Mutational analysis of a nanobody designed against BglII

The target is the restriction endonuclease BglII, a bacterial enzyme that cuts DNA at a specific sequence. The binding site is mostly helical, comprising residues from two helical stretches and a few from loops near the N-terminus.

Target sequence: MIQWQYFPKSDAAPPIAADVIAAFESATSSIDSSRHTLGSNSVLAAITPQLQAAGFMVETGKKAADKISVPVLFGLNGQLEKSFDADAYHADSGLVLEVEAGRAVANNQFLKDLFQACMMHNVYYLAIAVRNDYRGSSDFDAVLRFFDTMYASNRLSLPLKGILVIGY

Starting nanobody (VHH) sequence: EVQLVESGGGLVQAGGSLGLSCSASGLTVSTGRDGWYRQAPGKQREFVARINPGGNTVYADTVKGRFTISRDNAKNTVYLQMNSLKPEDTAVYYCSSWQETGRQYWGQGTLVTVSS

Predicted starting complex, target first:
């Protein structure tokens, strides 16, 4: 079953969050981590049609033309100087989606996703999708505990309006 | 006061059809992301279908081709047409609306029983 939590808990999730959640919900039978062990690219592929219907640009392959490059720095005459790749990006709302598989917590990939999203131009929301079940443990629960601590400690000021965590 | 009231549930034989309605008051369905979820006894609530403000629809894989969501903005009502029903479609069906405020509202549910 698809689970989700928006942060900070004092704010309601933006409307675009419903579209992201619906994309995962529509593909639950194919991606549910309790019954499937798909890699992150396969999960992204399963939800791509619904993300595109909601207005997302979505990574379709490994070639540069297939990647979603989100600007970070602009150089001379407004040329793009630095960018980071995202799995999917909704420019009108400023939401970046990152899909992680079984190494989201163990390799700190969700922290890398957070750090990169905070540097992206006109990105105000990050959605991170992680497994509900990976070898008998829940990356979703671990990521939630981390963000609970981060927001409750109130010692970091993020440029993001909010973070959506999705458990598939 | 916000209310979502489902109607149209009942008993139907496998292979049959049933139409559900969700009447909204205190909110406007045309600006919402409105949908249906279902919960079978002893199972978690699962997504069935959603219709967005622009009219785009999303369906769970398990119901694609059999179920159709629609909306009548003038009546402030959301519909779910269920065709080719199977015993596994037996559940309490809940109407839901995700409003622009970020708030998600739920109805009380209507029982659908599909007999074999």
């Amino acid at each position: 079953m698809i689970q989700w939590q928006y942060f900070p808990k004092s704010d309601a999730a933006p409307p675009i969050a419903a579209d992201v959640i619906a994309a995962f919900e529509s593909a639950t039978s194919s991606i549910d981590s309790s019954r499937h062990t798909l890699g992150s690219n396969s999960v992204l592929a399963a939800i791509t049609p619904q993300l595109q219907a909601a207005g997302f640009m979505v990574e379709t392959g490994k070639k540069a033309a297939d990647k979603i490059s989100v600007p970070v720095l602009f150089g001379l005459n407004g040329q793009l100087e630095k960018s980071f790749d995202a799995d999917a990006y909704h420019a009108d709302s400023g939401l970046v989606l990152e899909v992680e598989a079984g190494r989201a917590v163990a390799n700190n990939q969700f922290l890398k996703d957070l750090f990169q999203a905070c540097m992206m131009h006109n990105v105000y929301y990050l959605a991170i999708a992680v497994r509900n079940d990976y070898r008998g443990s829940s990356d979703f629960d671990a990521v939630l505990r981390f963000f609970d601590t981060m927001y409750a400690s109130n010692r970091l000021s993020l440029p993001l309006k909010g973070i959506l965590v999705i458990g598939y | 006061e916000v209310q979502l009231v489902e109607s149209g549930g009942g008993l139907v034989q496998a292979g049959g059809s049933l139409g559900l309605s969700c009447s909204a008051s205190g909110l406007t369905v045309s600006t919402g992301r409105d949908g249906w979820y279902r919960q079978a006894p002893g199972k978690q609530r699962e997504f069935v279908a959603r219709i967005n403000p622009g009219g785009n629809t999303v369906y769970a894989d398990t119901v694609k081709g059999r179920f159709t969501i629609s909306r009548d903005n003038a009546k402030n009502t959301v519909y779910l047409q269920m065709n080719s029903l199977k015993p596994e479609d037996t559940a309490v069906y809940y109407c839901s609306s995700w409003q622009e405020t970020g708030r998600q509202y739920w109805g009380q549910g209507t029982l659908v029983t599909v007999s074999s």

Residues are numbered sequentially along each chain, without an antibody numbering scheme. All structures and effects on binding are computed rather than measured, and come from a structure prediction model's assessment of the interface. Each design is compared with the parent sequence, the best obtained up to that point. Mutations are always in the binder, and the residues they contact belong to the target.

In the starting model, binder R33 in CDR1 forms a salt bridge with target D19, and W98 in CDR3 rests on a nonpolar patch. CDR2 reaches target A18, Q50 and A53, while binder framework residues Y37, Q44, F47 and D61 meet target M1, E25 and S26.

The first design is R33->L + Y59->L. R33 lies against target P15 and D19 in addition to its salt bridge, while Y59 in CDR2 only grazes S26. Computed binding goes down sharply, and the model cannot place the binder reliably. Leucine cannot pair with a carboxylate, so the lost salt bridge is a likely cause, although Y59->L may contribute.

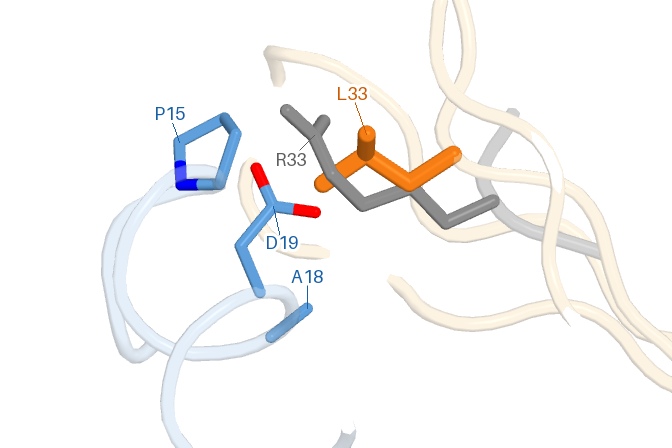
R33->L near target P15, A18 and D19, with the old side chain in gray, the new one in orange and target residues in blue. Each close-up shows one of several predicted models, with close polar atoms joined by dashes; a bond that most other predictions lack is treated as absent in the text.

Y59->H + W98->F alters the same peripheral tyrosine and the tryptophan that covers target W4, A18 and I21. The design is inferior by the score and has no dependable pose. The smaller phenylalanine ring may cover this nonpolar patch less fully.

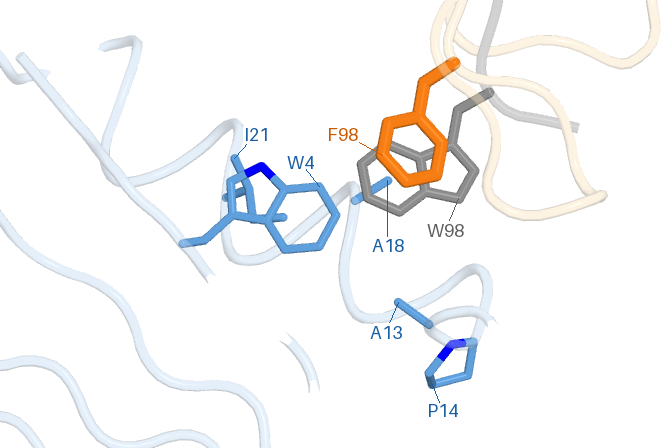
W98->F with target W4, A18 and I21.

In V58->I + E100->R, the CDR2 valine sits against target Q50 and the CDR3 glutamate brushes P15. This variant is predicted to bind more weakly. Its placement is uncertain, so contacts cannot show whether the larger branched side chain or the charge reversal is responsible.

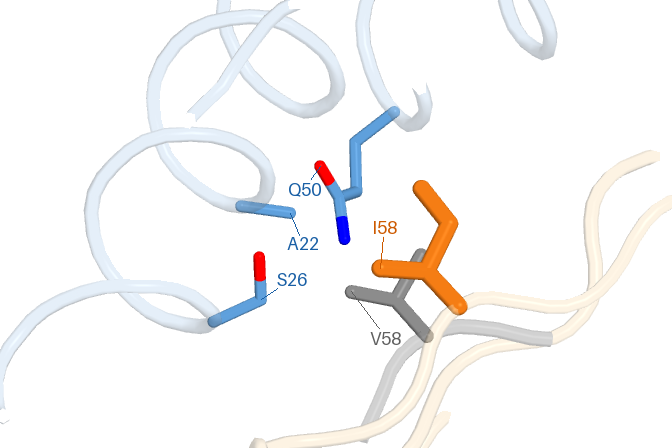
V58->I with target A22, S26 and Q50.

R33->Y + E100->K + R103->E replaces the salt-bridging arginine, the glutamate beside target P15 and a CDR3 arginine with no stable contact. The combination is predicted to be severely damaging, and no clear binding mode emerges. Tyrosine offers no positive charge to target D19, a plausible explanation, though two charge reversals accompany it.

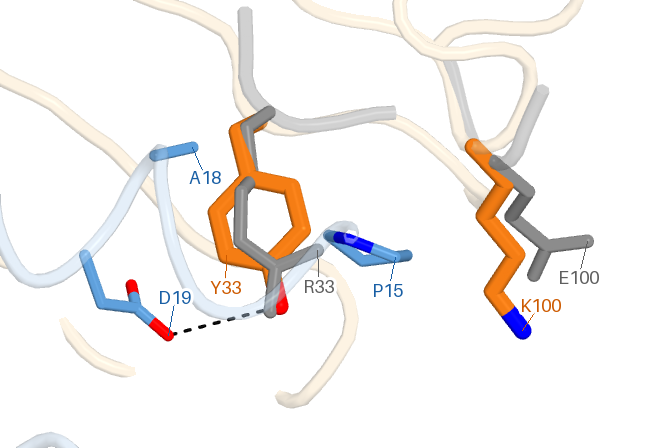
R33->Y and E100->K with target P15, A18 and D19.

R33->Y + T101->S + G102->L combines the same CDR1 mutation with changes to two CDR3 residues that skim the target loop, T101 at A12 and G102 at A12 and A13. It is predicted to destabilize the complex greatly, leaving the pose unresolved. Loss of R33 is again the common factor, but leucine might also restrict a turn that needs glycine.

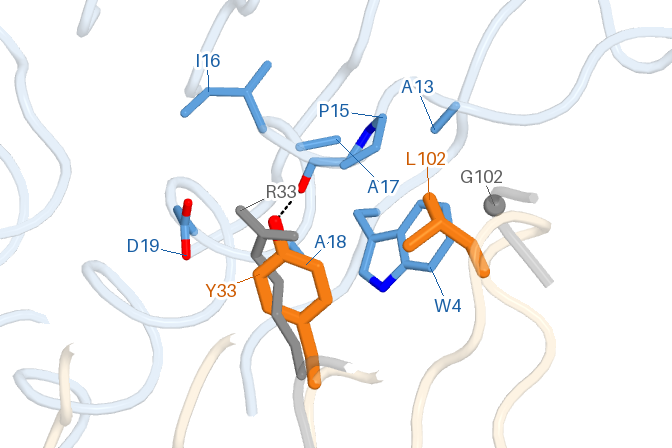
R33->Y and G102->L with target A13, P15, A18 and D19.

The next design is N56->Q + V58->M + R103->Q. In CDR2, N56 hydrogen-bonds to the backbone of target A53 and V58 contacts Q50; R103 has no lasting partner. Computed binding goes up, and all three mutations enter the parent sequence. M58 keeps Q50 and also reaches A22, whereas Q56 only grazes A53 and Q103 remains unengaged. The long, flexible methionine probably helps by spanning the two helical stretches, although it is not tested alone.

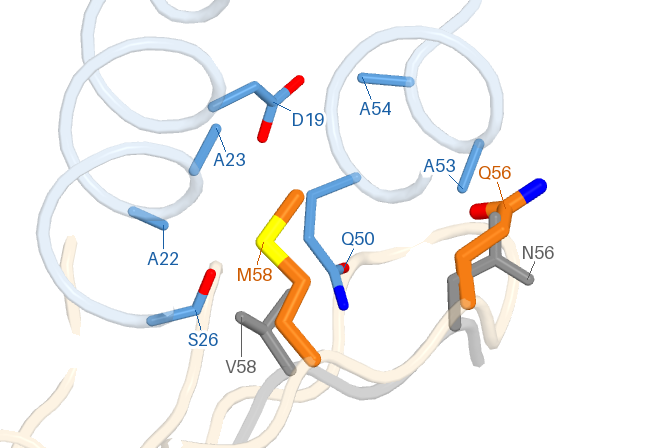
V58->M and N56->Q with target A22, Q50 and A53.

R50->F + Y59->F changes two CDR2 residues. R50 hydrogen-bonds to the backbone of target A18 and rests on A22, and Y59 lightly touches S26 and Q50. The design is far superior by the score, and both mutations are carried forward. F50 lies across A18, D19 and A22, while F59 remains marginal. Elsewhere, binder R33 gains contact with target A18, M58 reaches A23, and D61 hydrogen-bonds to S29. Alanines leave a flat, nonpolar helix face that plausibly suits an aromatic ring better than a charged group.

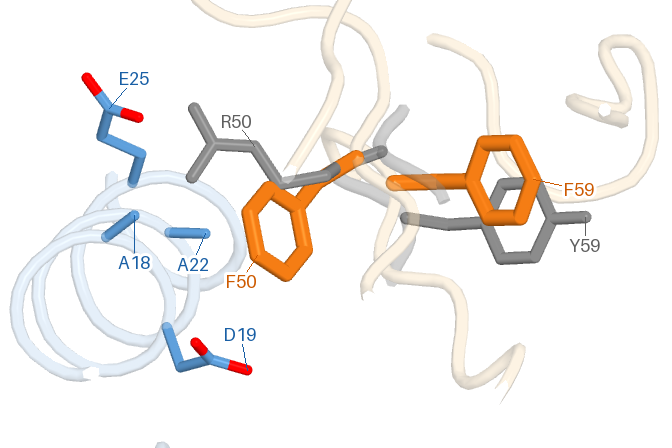
R50->F and Y59->F, shown with target A18, D19, A22 and E25.

N52->D + F59->S replaces a CDR2 asparagine that hydrogen-bonds to target D19 and the phenylalanine at the edge of S26. The variant is predicted to bind much more weakly and lacks a reliable pose. An aspartate would probably repel D19, and serine may remove support that the ring gives the binder itself.

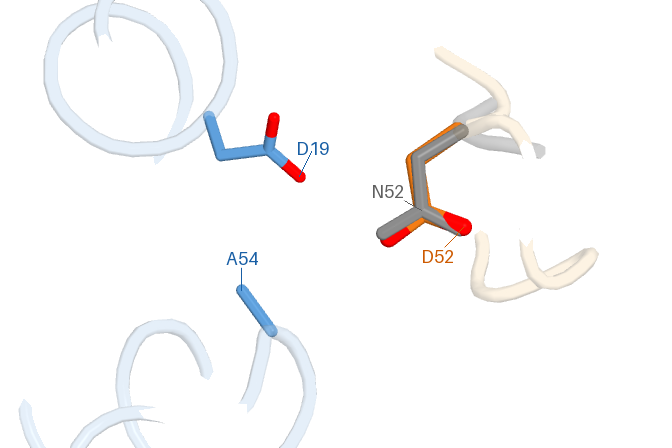
N52->D, laid onto the parent's pose, with target D19 and A54.

In F50->K + G102->T, the outgoing residues are the ring on target A18, D19 and A22 and the glycine near A12 and A13. Computed binding goes down steeply. K50 forms a salt bridge with D19 and still touches A22, but T102 has no stable contact. Binder Q56, M58 and D61 also lose their respective contacts with target A53, A23 and S29. An extra ion pair apparently does not compensate for the ring's packing, though threonine may share the blame.

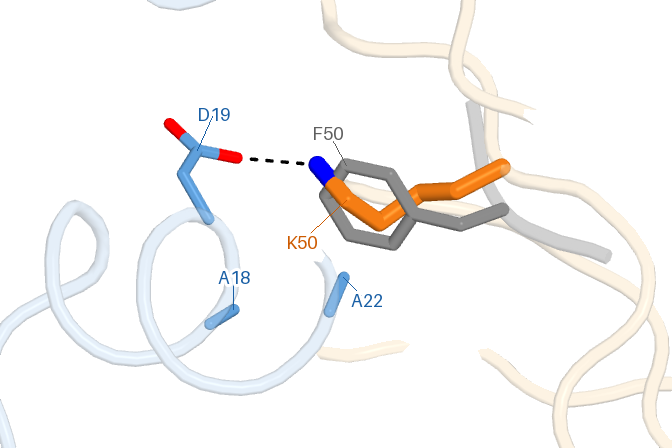
F50->K with target A18, D19 and A22.

T101->D + G102->E places two acids where CDR3 lightly touches target A12 and A13. It is predicted to be highly damaging, with no settled placement of the binder. The slight original contacts do not explain so large an effect; repulsion from nearby target D11 or a distorted CDR3 turn are possibilities.

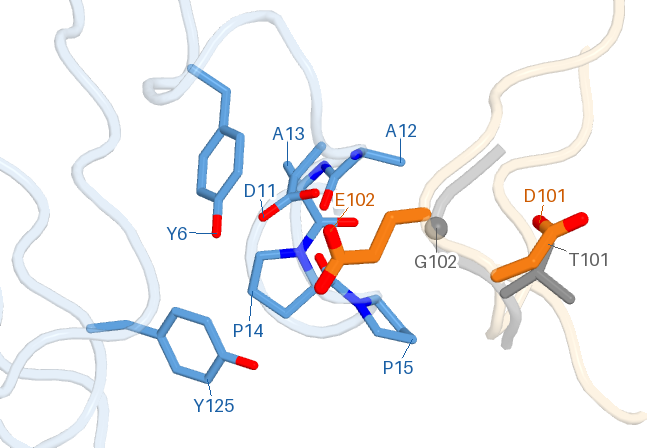
G102->E and T101->D, laid onto the parent's pose, with target D11, A12, A13 and P15.

F50->S + N52->D + E100->Y changes the ring on the alanine-rich face, the hydrogen-bond donor to target D19 and the glutamate bordering P15. The design is far inferior by the score, and its pose is uncertain. Serine would leave the helix face uncovered and aspartate would confront D19, so either could account for the result.

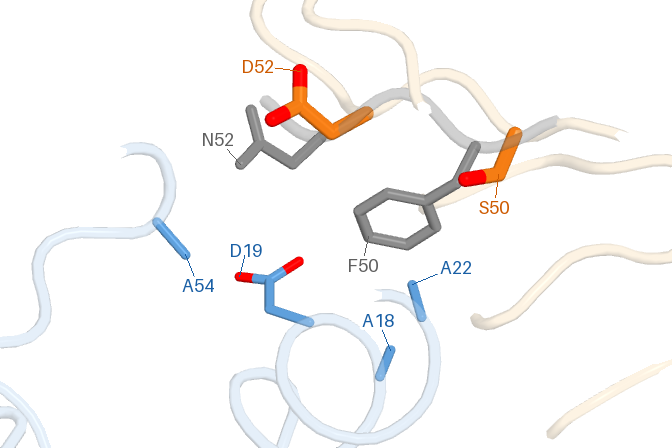
F50->S and N52->D with target A18, D19 and A22.

In N52->G + Q56->H, the asparagine is bonded to target D19 and the glutamine rests on A53. The pair is predicted to be advantageous, and the design becomes the parent sequence. G52 makes no stable contact, but H56 takes over the hydrogen bond to D19 and lies against both A53 and A54. Removing the side chain at position 52 may give histidine room to do both jobs.

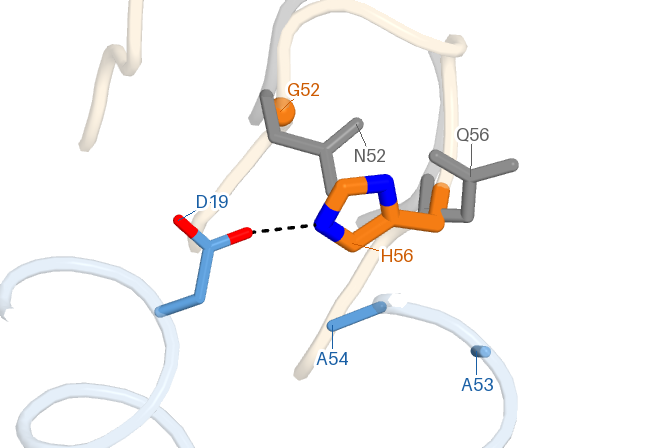
Q56->H and N52->G with target D19, A53 and A54.

R33->F + F59->N replaces the ring near target S26 and an arginine that now bonds to the P15 backbone, packs along P15, A18 and D19, and keeps its salt bridge. The change is predicted to destabilize the complex markedly, and no pose is trustworthy. Phenylalanine offers bulk but neither polar interaction, which probably matters more than the light contact at position 59.

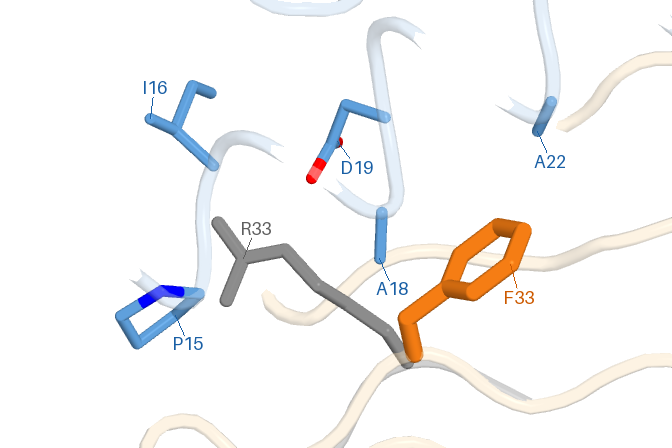
R33->F, laid onto the parent's pose, with target P15, A18 and D19.

G54->K + H56->Q alters a CDR2 glycine with no regular partner and the histidine contacting target D19, A53 and A54. It is predicted to be tolerated, with essentially no change, so the parent sequence is retained. Q56 keeps the D19 hydrogen bond and the A53 contact, K54 just reaches target A54 and G55, and binder M58 loses contact with D19. With glycine at position 52, glutamine seems able to stand in for histidine.

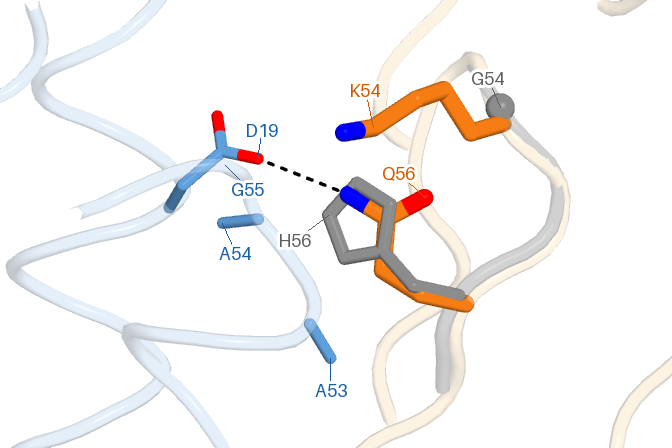
H56->Q and G54->K with target D19, A53, A54 and G55.

G52->N + G54->K + F59->Y changes two glycines without stable contacts and the phenylalanine grazing target S26. Computed binding stays about level, and the mutations are not kept. N52 regains its hydrogen bond to D19, while H56 loses its own along with the A54 contact. K54 is unengaged and Y59 still grazes S26. Positions 52 and 56 thus appear to be alternative donors to the same aspartate.

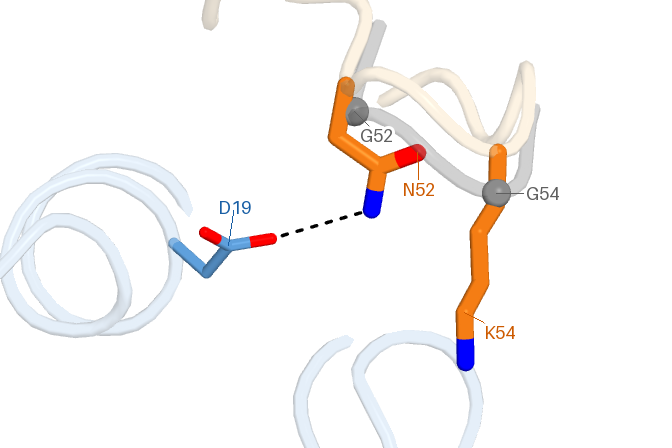
G52->N and G54->K with target D19.

R33->T + F59->S shortens the arginine spanning target P15, A18 and D19 and the aromatic residue beside S26. The variant is predicted to bind far more weakly and cannot be placed with confidence. Threonine is uncharged and probably too short to replace arginine's contacts, although the loss of the ring again complicates the interpretation.

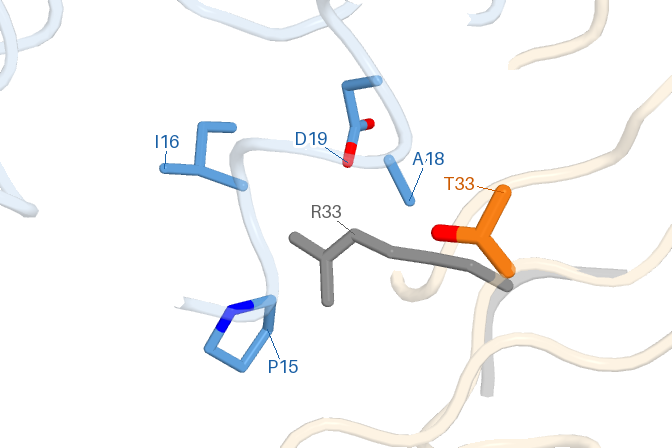
R33->T, laid onto the parent's pose, with target P15, A18 and D19.

The best design overall carries R50->F + N52->G + N56->H + V58->M + Y59->F + R103->Q. It has a confidently modelled interface and is far superior to the starting nanobody by the score.

Final sequence: EVQLVESGGGLVQAGGSLGLSCSASGLTVSTGRDGWYRQAPGKQREFVAFIGPGGHTMFADTVKGRFTISRDNAKNTVYLQMNSLKPEDTAVYYCSSWQETGQQYWGQGTLVTVSS

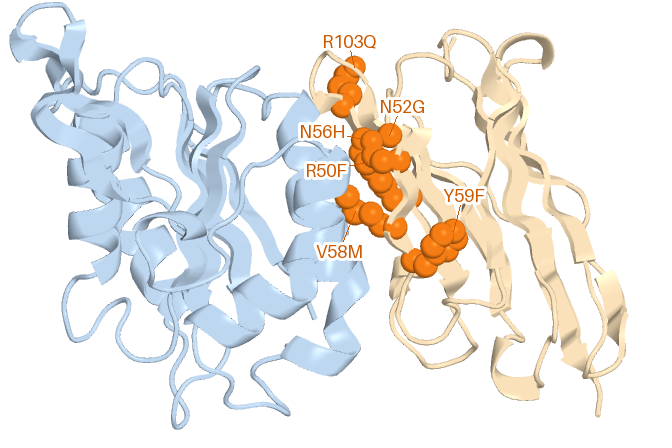
The final complex, with the target in pale blue, the binder in pale orange and side chains that differ from the start as orange spheres.

The predictions favor a binder that gives target D19 polar partners and covers the surrounding alanines with nonpolar side chains. At binder position 33 they favor arginine, which pairs with D19 and bonds to the P15 backbone. They also favor phenylalanine at 50 over target A18 and A22, methionine at 58 between A22, A23 and Q50, and a hydrogen-bond donor to D19, either histidine or glutamine at 56 or asparagine at 52. Binder W98 retains contact with target A18, and the framework residues, left unvaried, complete the interface: Y37 and F47 at E25, Q44 at M1, and D61 at S29 and S30.

The predictions disfavor replacing binder R33, W98 or G102, placing lysine or serine at 50, and introducing acids at 52 or 101. Position 59 makes little contact, yet every design without tyrosine or phenylalanine there is inferior by the score. Because all mutations occur in combination, these preferences remain inferences, best supported where the pattern recurs, as it does for R33.